# Mutating an antibody Fv against a DUF6916 family protein

The target was a DUF6916 family protein from Pseudoalteromonas, possibly a single domain of it.

Target sequence: MDILKREEIDSLINENLILIDPEGTQVELKVVEVESTILNGDEWDSFHVILEGTEAFHVPQGTYKFAHEKLGEIDMFMSPNSQTEYEIVVSRKRDA

Starting Fv, with VH and VL each numbered sequentially: VH: QVQLQESGPGLVKPSETLSLTCTVSGGSLSKSYWSWVRQPPGKGLEWIGYIHYGGYTDYNPSLKSRLTISVDMSKSQFSLTLSSATAADTAVYYCARGDLGPAIFQNEYWGQGTLVTVSS VL: DIVMTQSPLSLPVTPGEPASISCRSSQSRNPELLQLFLAWYLQKPGQSPQLLIYLASVRASGVPDRFSGSGSGTDFTLKISRVEAEDVGVYYCMQVLQIPFTFGQGTRLEIK

In silico complex, binder last:
């Protein structure tokens, strides 16, 4: 499983990612914010991403495939903040 | 410093609505998760539900049909109502807060807890 | 529902000795995911719970380094390298991967 890198997602602010559910349904989510967490540093790579959808759909919490020309396809856990706003958090220990 | 304080009636009659408020002081209210957790006397912890700063809620399915969690950002308060109370709802009720950070739904800040007794 | 099972439920410890508490989940379809959603809490006598460990292994702010968390898949461990009197209380693991979020039954640590 590929891991989303901070610099890749930074380059996509204001662009749409395609979310693909297990049944093949696709929706667009716009990347609106990328910020490091307090855990980010020499030992941890840690950041969160805020995504925006529309009132036309709602995505429940879960792991989904995300697609973009610059990313290919990557699986990410996403949880909703509101009807239209979602977050992804990446926290992983850096290689020693 | 973020501080949380639960308030509400300590005694609730069966079939009536249990209502609690958590008042938050210190820190920003944005990008936070607010949770309710309860503990029956002498027993373990049970998660009730949460509300996200964007208004999204999720509830323990065992309570969902009776439960409402809401937030009033202008008063720095979030609240719990649990309708049709029974003796099984007797517990210490805690409010808790986690901020958006390296892990979702971590409960970094807790209120002191308030005992609610459901009895005739 | 994910059931979190702790052992032991009662843990008498001599001061200065190590302690170890186990937490096991009832299911994990993605074993690597649960460690991202696993936390440990301590409830001291008469107090509210306090966060000790998140992401299964990261100490919360202000938590002494005698506390450590480890594990993956369905099996997680909290260790105290040298128990002190202030460590008395009930320890809970908690998963936040799946609704309802659930705690273990608690492990009561006492000084003997």
């Amino acid at each position: 499983m590929d891991i989303l890198k901070r610099e890749e997602i930074d380059s996509l602010i204001n662009e749409n990612l395609i979310l693909i559910d297990p049944e093949g349904t696709q929706v667009e989510l716009k990347v609106v914010e990328v910020e490091s967490t307090i855990l980010n540093g020499d030992e941890w790579d840690s950041f969160h991403v805020i995504l925006e959808g529309t009132e036309a759909f709602h995505v429940p919490q879960g792991t989904y495939k995300f697609a973009h020309e610059k990313l290919g396809e990557i699986d990410m856990f996403m949880s909703p903040n509101s009807q239209t706003e979602y977050e992804i958090v990446v926290s992983r220990k850096r290689d020693a | 410093q973020v501080q949380l304080q639960e308030s509400g009636p300590g005694l609730v009659k069966p079939s009536e609505t249990l209502s609690l408020t958590c008042t938050v002081s210190g820190g920003s209210l944005s990008k936070s998760y607010w949770s309710w957790v309860r503990q029956p006397p002498g027993k373990g912890l049970e998660w009730i539900g949460y509300i996200h700063y964007g208004g999204y809620t999720d509830y323990n399915p065992s309570l969902k049909s009776r439960l409402t969690i809401s937030v009033d950002m202008s008063k720095s308060q979030f609240s719990l109502t649990l309708s049709s109370a029974t003796a099984a709802d007797t517990a210490v009720y805690y409010c808790a807060r986690g901020d958006l950070g390296p892990a979702i739904f971590q409960n970094e800040y807790w209120g002191q807890g308030t005992l609610v007794t459901v009895s005739s | 529902d994910i059931v979190m099972t702790q052992s032991p439920l009662s843990l008498p410890v001599t001061p200065g000795e190590p302690a170890s508490i186990s937490c096991r989940s009832s299911q994990s379809r993605n074993p690597e995911l649960l460690q991202l959603f696993l936390a440990w809490y301590l409830q001291k006598p008469g107090q509210s719970p306090q966060l000790l460990i998140y992401l299964a292994s990261v100490r919360a702010s202000g938590v002494p380094d005698r506390f450590s968390g480890s594990g993956s898949g369905t099996d997680f461990t909290l260790k105290i390298s040298r128990v002190e009197a202030e460590d008395v209380g009930v320890y809970y693991c908690m998963q936040v991967l799946q609704i309802p979020f659930t705690f273990g039954q608690g492990t009561r640590l006492e000084i003997k």

All structures were predicted, and every binding outcome was computed from them rather than measured.

## 1. VH p.Tyr33Arg + VH p.Gly54Lys

VH Tyr33 in CDR-H1 hydrogen-bonded to target Glu87, and VH Gly54 in CDR-H2 grazed target Asn81 and Ser82. As a result of these mutations, predicted affinity was gained, and the mutant became the incumbent. VH Arg33 formed a salt bridge with target Glu87 and a hydrogen bond to Asn81, while VH Lys54 lay against target Glu85 and paired with its charge. Matching neighbouring carboxylates with positive side chains probably helped, though neither mutation was tested alone.

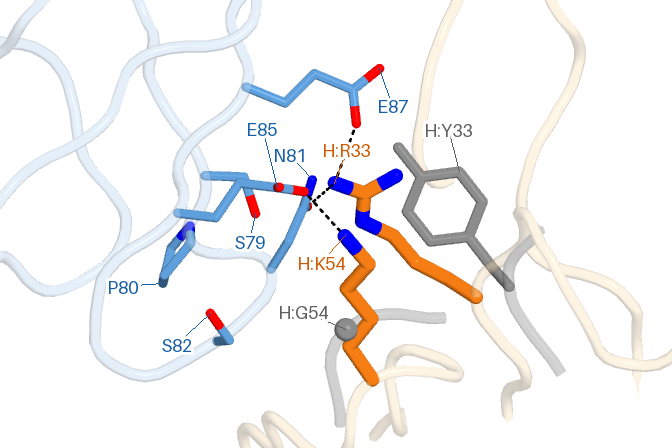
VH p.Tyr33Arg + VH p.Gly54Lys near target Asn81, Glu85 and Glu87, with old side chains gray, new ones orange and target residues blue. Only one of the repeated predictions is pictured each time, with dashes for its possible hydrogen bonds; the discussion ignores those that don't recur across predictions.

## 2. VH p.Leu100Pro + VH p.Ala103Pro

In CDR-H3, VH Leu100 had no lasting target contact and VH Ala103 brushed target Val89. The mutations compromised predicted affinity, and the incumbent stayed. VH Pro100 only skimmed target Glu87, and VH Pro103 found no partner. Despite gains elsewhere, the backbone hydrogen bond from VH Pro102 to target Ser91 disappeared, suggesting that extra prolines constrained the loop unfavorably.

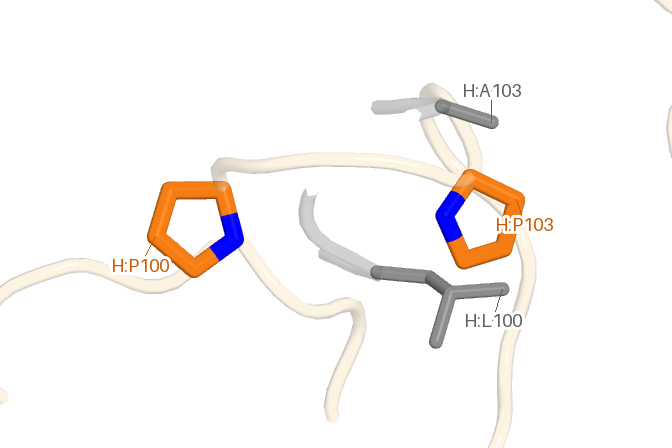
VH p.Leu100Pro + VH p.Ala103Pro, with no target residue near enough to draw.

## 3. VL p.Leu33Tyr + VL p.Leu97Gln

VL Leu33 in CDR-L1 lightly touched target Thr63, and VL Leu97 in CDR-L3 rested on target Phe77. Per the model, the pair probably left recognition of the target intact, and the incumbent was kept. VL Tyr33 reached target Met1, while VL Gln97 loosened from target Phe77. The new packing may have offset the weaker hydrophobic contact.

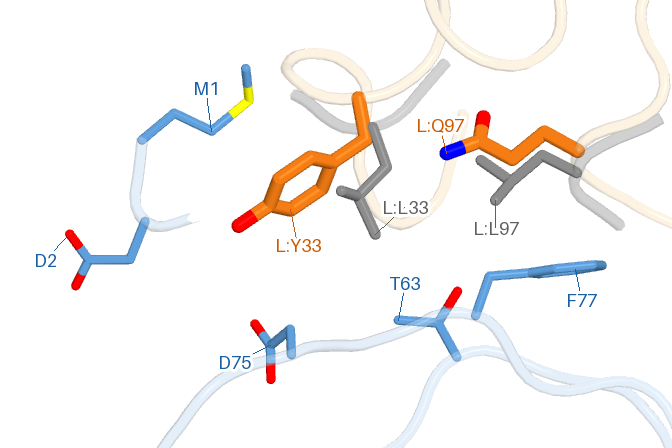
VL p.Leu33Tyr + VL p.Leu97Gln with target Met1, Thr63 and Phe77.

## 4. VH p.Ala103Ile + VL p.Glu32His

VH Ala103 grazed target Val89, and VL Glu32 in CDR-L1 just reached target Met1. With these mutations, some predicted affinity was lost, and both were dropped. VL His32 settled against target Met1, but VH Ile103 held no stable contact. These contacts did not explain the decline.

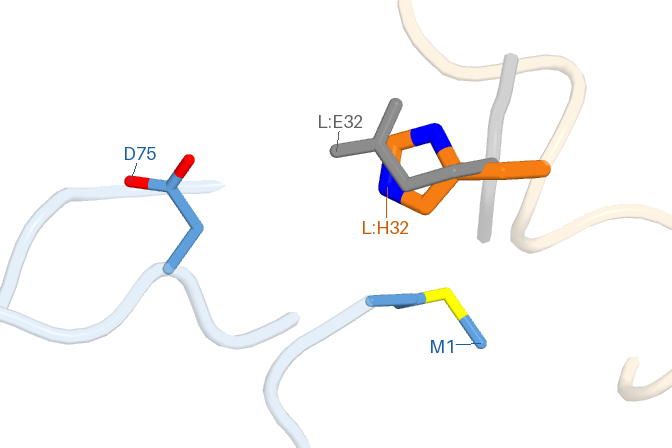
VL p.Glu32His beside target Met1 and Asp75.

## 5. VL p.Ser57Asp + VL p.Val58Ile

In CDR-L2, VL Ser57 skimmed target Trp44 and VL Val58 packed against it. The double mutation compromised modelled affinity and was set aside. VL Asp57 nevertheless formed a salt bridge with target Lys93, and VL Ile58 covered target Leu39 and Trp44. The contacts gave no reason for the loss, although stripping water from a carboxylate can cost more than a salt bridge returns.

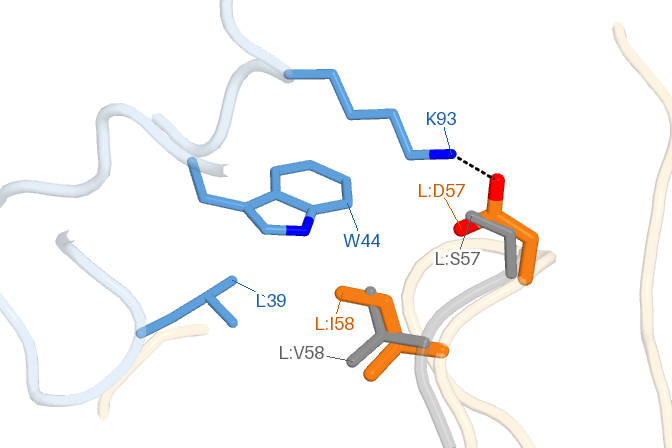
VL p.Ser57Asp + VL p.Val58Ile with target Leu39, Trp44 and Lys93.

## 6. VH p.Arg33Tyr + VH p.Pro102Ile + VL p.Gln98Glu

VH Arg33 engaged target Asn81 and Glu87. VH Pro102 sat on target Thr37 and Leu39, its backbone bonded to Ser91, while VL Gln98 had no regular partner. Per the model, the combination probably impaired recognition, so the incumbent stood. VH Tyr33 and VL Glu98 made no lasting contact, while VH Ile102 and the VH Gly101 backbone met target Ile38. That rearrangement apparently could not replace the salt bridge and proline contacts.

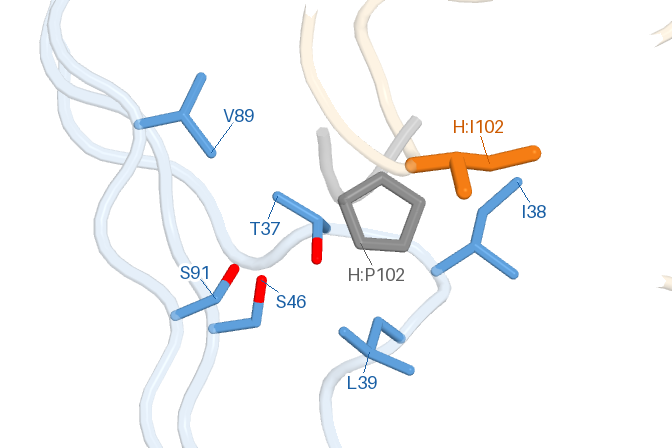
VH p.Pro102Ile among target Thr37, Ile38, Leu39 and Ser91.

## 7. VH p.Phe105Glu + VL p.Glu32Asp + VL p.Ile99Leu

VH Phe105 in CDR-H3 lay against target Gln61, Phe77 and Ser79. VL Glu32 and VL Ile99 brushed target Met1 and Gln61, respectively. As a result of the mutations, much predicted affinity was lost, and none was kept. VH Glu105 and VL Asp32 were disengaged, VL Leu99 stayed marginal, and VH Pro102 lost its bond to target Ser91. Replacing an aromatic ring with a charge beside target Phe77 seemed the likeliest cause.

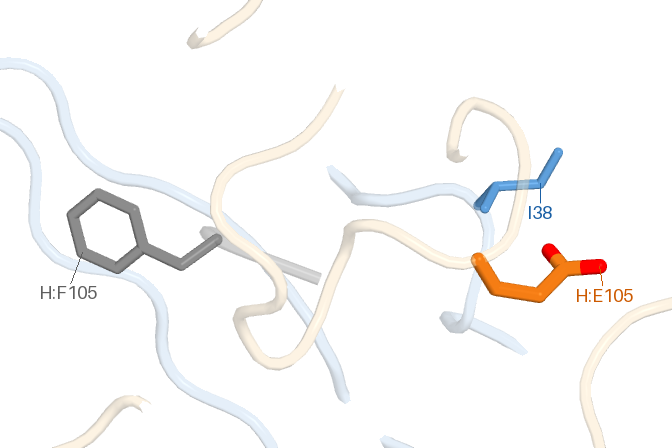
VH p.Phe105Glu with target Ile38, the old binder overlaid on the new pose.

## 8. VH p.Tyr50Thr + VH p.Gly101Arg + VH p.Phe105Asn

VH Tyr50 in CDR-H2 hydrogen-bonded to target Ser79, VH Gly101 grazed target Thr37 and Val89, and VH Phe105 covered the target's Phe77 patch. The mutations severely compromised predicted affinity and were discarded. VH Thr50 and VH Asn105 lost hold of the target, and VH Arg101 only skimmed target His48. Short polar residues probably could not fill the space left by the aromatic rings.

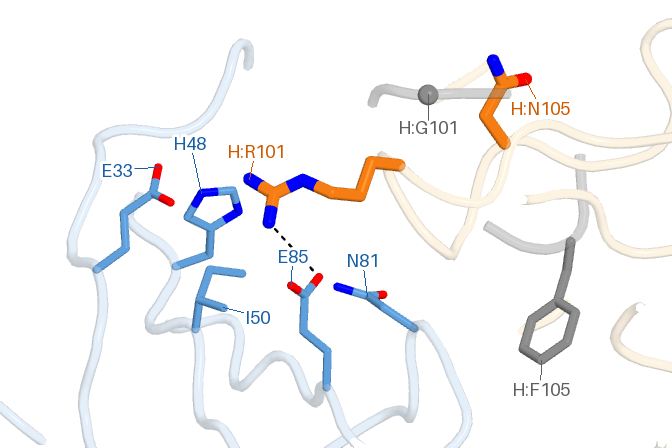
VH p.Gly101Arg + VH p.Phe105Asn with target Glu33, His48 and Asn81, the old binder overlaid on the new pose.

## 9. VH p.His52Asn + VL p.Leu55Phe

VH His52 in CDR-H2 packed against target Asn81, hydrogen-bonding to its side chain and backbone. VL Leu55 in CDR-L2 rested on target Trp44 and Ser91. Per the model, the pair probably impaired recognition greatly, and the incumbent remained. VH Asn52 kept only the backbone bond, and VL Phe55 moved to target Leu39. Although VH Tyr56 gained contacts, VH Arg33 let go of target Asn81 and Glu87, suggesting wider damage to the polar network.

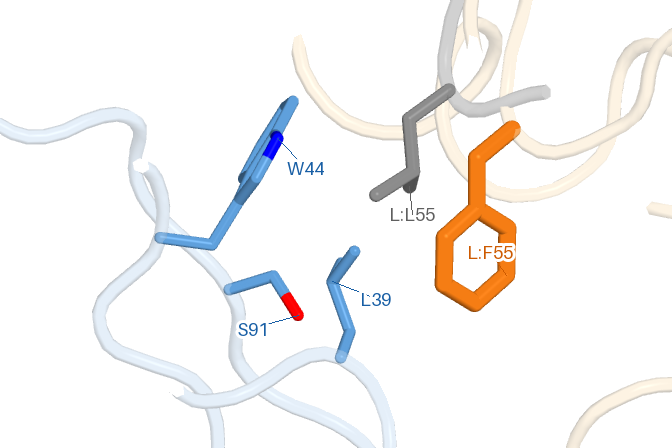
VL p.Leu55Phe beside target Leu39, Trp44 and Ser91.

## 10. VH p.His52Thr + VH p.Ala103Tyr

VH His52 held target Asn81, and VH Ala103 lightly touched target Val89. With these mutations, predicted affinity fell sharply, and neither was retained. VH Thr52 bonded only to the backbone of target Asn81, VH Tyr103 found no partner, and VH Pro102 left target Leu39. VH Arg33 again lost target Asn81 and Glu87, so the histidine may have helped hold that arrangement together.

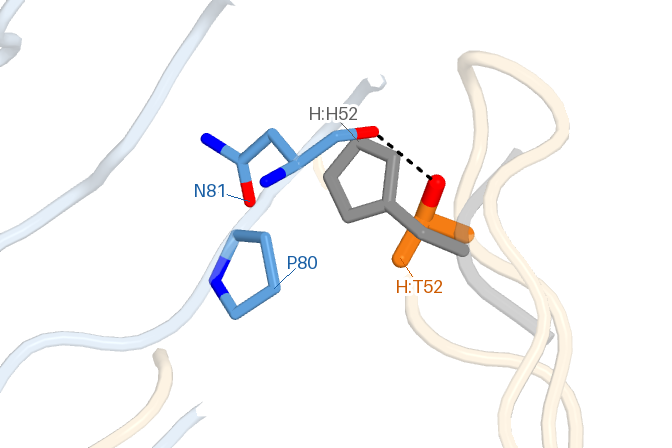
VH p.His52Thr next to target Pro80 and Asn81.

## 11. VH p.Arg33Ser + VL p.Ile99Thr

VH Arg33 bonded to target Asn81 and Glu87, while VL Ile99 grazed target Gln61. The mutations compromised computed affinity, leaving the incumbent in place. VH Ser33 made no stable contact, VL Thr99 remained peripheral, and VH Pro102 lost its bond to target Ser91. Serine presumably lacked both the reach and the charge to engage target Glu87.

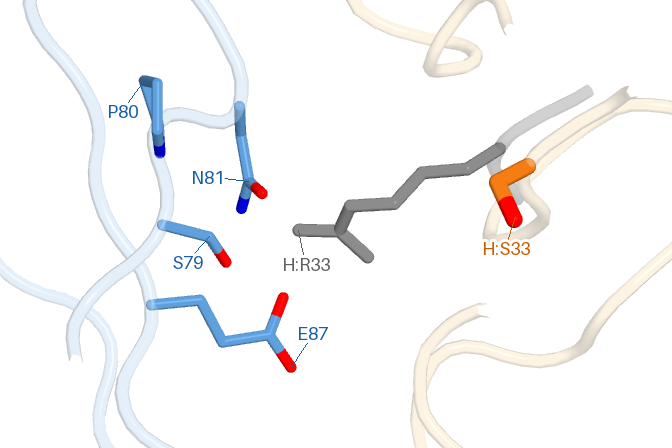
VH p.Arg33Ser with target Ser79, Asn81 and Glu87.

## 12. VH p.Trp34Phe + VL p.Leu33Phe + VL p.Leu36Met

VH Trp34 had no persistent target contact. In CDR-L1, VL Leu33 and VL Leu36 just reached target Thr63 and Ser91, respectively. Per the model, these mutations probably enhanced recognition, and the mutant became the incumbent. VL Phe33 packed against target Thr63 and Asp75, and VL Met36 against target Val90, while VH Phe34 stayed out of contact. Closer CDR-L1 packing was a plausible reason, but individual contributions were not separable.

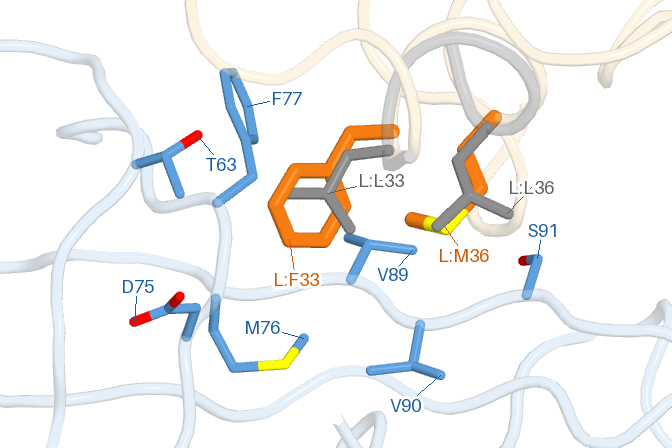
VL p.Leu33Phe + VL p.Leu36Met with target Thr63, Asp75, Val90 and Ser91.

## 13. VH p.Leu100Pro + VH p.Pro102Leu

VH Leu100 lacked a regular partner, whereas VH Pro102 engaged target Thr37, Leu39 and Ser91. As a result of the pair, predicted affinity declined, and the mutant was dropped. The VH Pro100 backbone bonded to target His48, and VH Leu102 shifted to target Ile38, as isoleucine had. The compact proline ring probably fitted the original site better than either branched side chain.

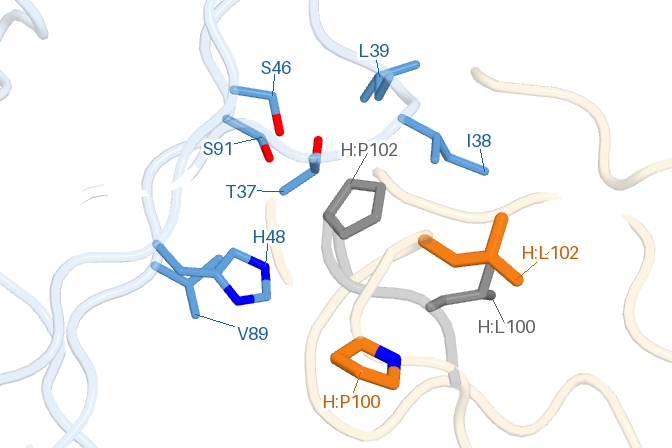
VH p.Leu100Pro + VH p.Pro102Leu near target Thr37, Ile38, Leu39 and His48.

## 14. VH p.Gly55Ser + VH p.Gly98Asn

VH Gly55 in CDR-H2 brushed target Asn81, and VH Gly98 in CDR-H3 had no lasting contact. The mutations boosted predicted affinity and were carried into a new incumbent. Neither new residue added a contact. Elsewhere, VH Ile104 gained packing with target Phe77, and VH His52 lost its bond to the target Asn81 backbone. Direct contacts did not explain the gain, though replacing flexible glycines may have steadied the loops.

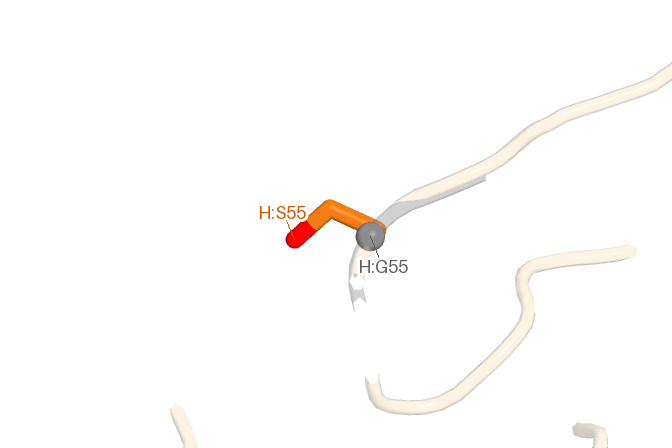
VH p.Gly55Ser, with no target residue within drawing distance.

## 15. VH p.Asp58His + VH p.Ala103Pro + VH p.Asn107Leu

In this incumbent, none of VH Asp58, Ala103 and Asn107 consistently touched the target. Per the model, the combination probably impaired recognition severely, and it was rejected. VH His58 met target Pro80, VH Pro103 met target Thr37, Leu39 and Val89, and VH Leu107 remained free. However, hydrogen bonds from VH Arg33 to target Asn81 and from VH Pro102 to target Ser91 vanished, as did VH Lys54 packing. The new contacts may have displaced more valuable ones.

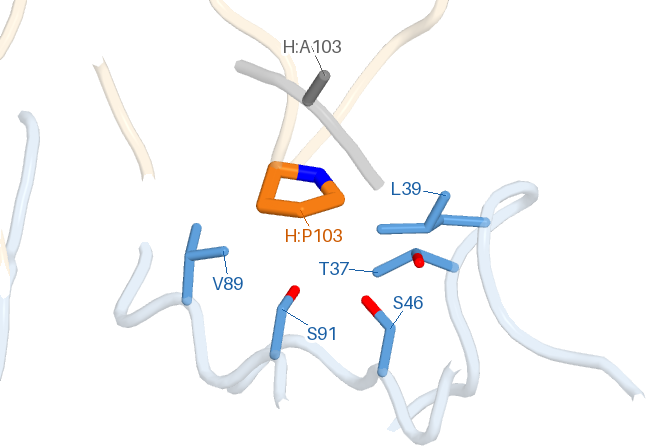
VH p.Ala103Pro among target Thr37, Leu39, Val89 and Ser91.

## 16. VH p.Tyr56Arg + VL p.Arg29Tyr + VL p.Phe33Tyr

VH Tyr56 in CDR-H2 spanned target His58, Pro80, Asn81 and Ser82. VL Arg29 skimmed target Pro22 and Thr63, and VL Phe33 rested on target Thr63 and Asp75. With these mutations, much predicted affinity was lost, so the incumbent stayed. VH Arg56 hydrogen-bonded to target His58 but gave up Ser82, and VL Tyr29 disengaged. VL Tyr33 turned to target Ile3 and the Asp75 backbone. The new hydrogen bonds apparently did not repay the lost aromatic packing.

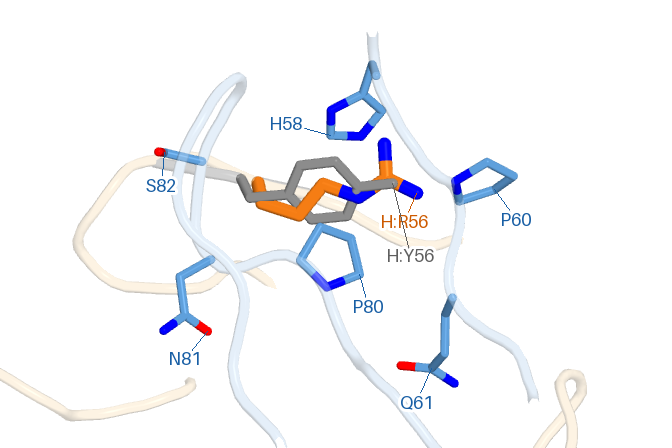
VH p.Tyr56Arg with target His58, Pro80, Asn81 and Ser82.

## 17. VH p.Tyr50His + VH p.Ser55Lys + VH p.Tyr56Leu

VH Tyr50 now only grazed target Gln61, Ser79 and Pro80, VH Ser55 brushed target Asn81, and VH Tyr56 covered target His58 and the Pro80 to Ser82 loop. The mutations heavily compromised modelled affinity and were discarded. VH His50 and VH Lys55 had no stable partners, VH Leu56 retained only target His58 and Pro80, and VH Ile104 left target Phe77. Leucine was probably too small to replace the tyrosine ring, though the other mutations may have contributed.

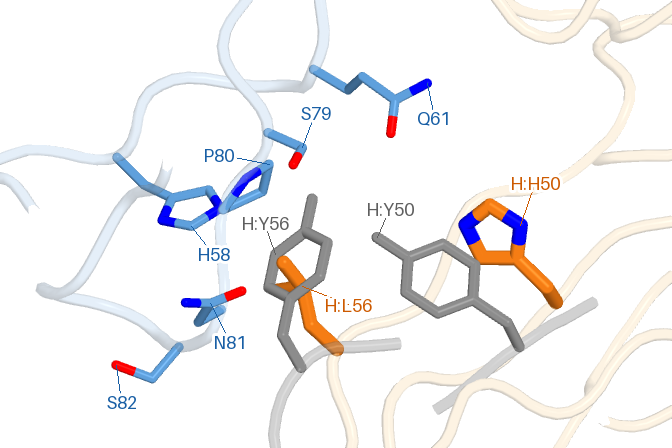
VH p.Tyr50His + VH p.Tyr56Leu near target His58, Gln61, Pro80 and Asn81.

## 18. VH p.Asp58His + VL p.Phe101Tyr

VH Asp58 made no persistent contact, and VL Phe101 in CDR-L3 lightly touched target Gln61. Per the model, the pair probably impaired recognition, and the incumbent held. VH His58 leaned on target Pro80, and VL Tyr101 hydrogen-bonded to target Gln61. VH Arg33 and VH Pro102 lost the same hydrogen bonds as in mutant 15, and VH Ile104 left target Phe77. The histidine common to both mutants may have shifted the interface.

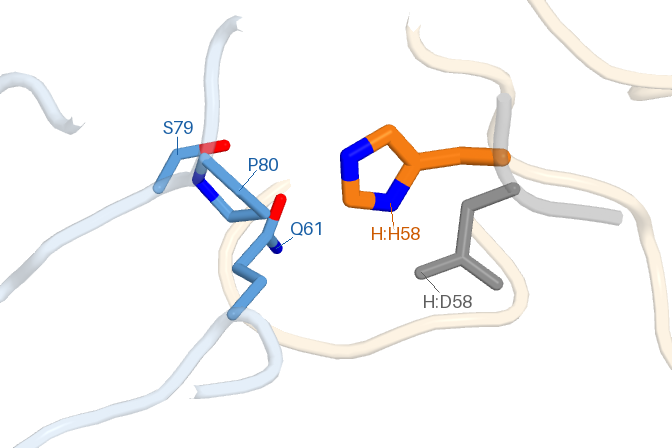
VH p.Asp58His beside target Gln61, Ser79 and Pro80.

## The resulting design

Mutant 14 was the best overall, with a confidently modelled interface and far better predicted binding than the starting Fv. It carried VH p.Tyr33Arg + VH p.Trp34Phe + VH p.Gly54Lys + VH p.Gly55Ser + VH p.Gly98Asn + VL p.Leu33Phe + VL p.Leu36Met.

Final sequence: VH: QVQLQESGPGLVKPSETLSLTCTVSGGSLSKSRFSWVRQPPGKGLEWIGYIHYKSYTDYNPSLKSRLTISVDMSKSQFSLTLSSATAADTAVYYCARNDLGPAIFQNEYWGQGTLVTVSS VL: DIVMTQSPLSLPVTPGEPASISCRSSQSRNPEFLQMFLAWYLQKPGQSPQLLIYLASVRASGVPDRFSGSGSGTDFTLKISRVEAEDVGVYYCMQVLQIPFTFGQGTRLEIK

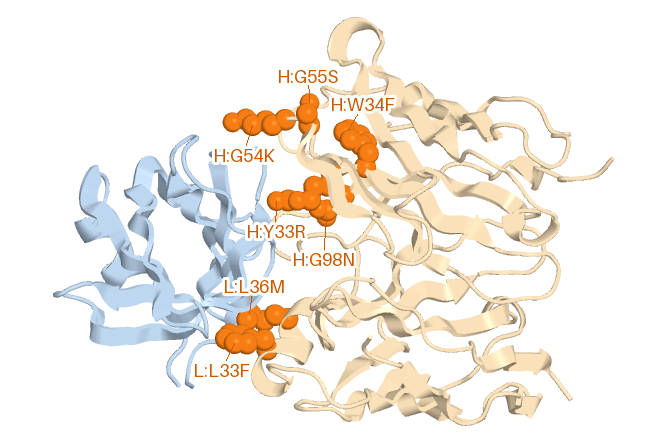
The final complex, with the target pale blue, the binder pale orange and side chains that differ from the start as orange spheres.

## What the predictions favored

Every mutant combined mutations, so preferences at single positions remained inferences. At target Glu87 and Glu85, the predictions favored long, positive side chains, VH Arg33 and VH Lys54, with VH His52 holding target Asn81 nearby. They favored aromatic rings at VH Tyr56, over target His58 and Pro80 to Ser82, and at VL Phe33, against target Thr63 and Asp75.

Target Phe77 suited a hydrophobic surround of VH Phe105, VH Ile104, VL Phe37 and VL Leu97. Target Trp44 suited the aliphatic VL Leu55 and VL Val58, with VL Met36 ending up against target Ser91. Compact VH Pro102 fitted target Thr37 and Leu39 while its backbone bonded to Ser91. Small polar residues at VH 55 and 98 were jointly preferred to glycines.

The predictions disfavored polar or charged residues at VH 105, proline or bulky residues at VH 103, histidine at VH 58, and every tested replacement of VH Arg33, His52, Tyr56 or Pro102. They generally rewarded preserving these anchors over adding contacts at their expense.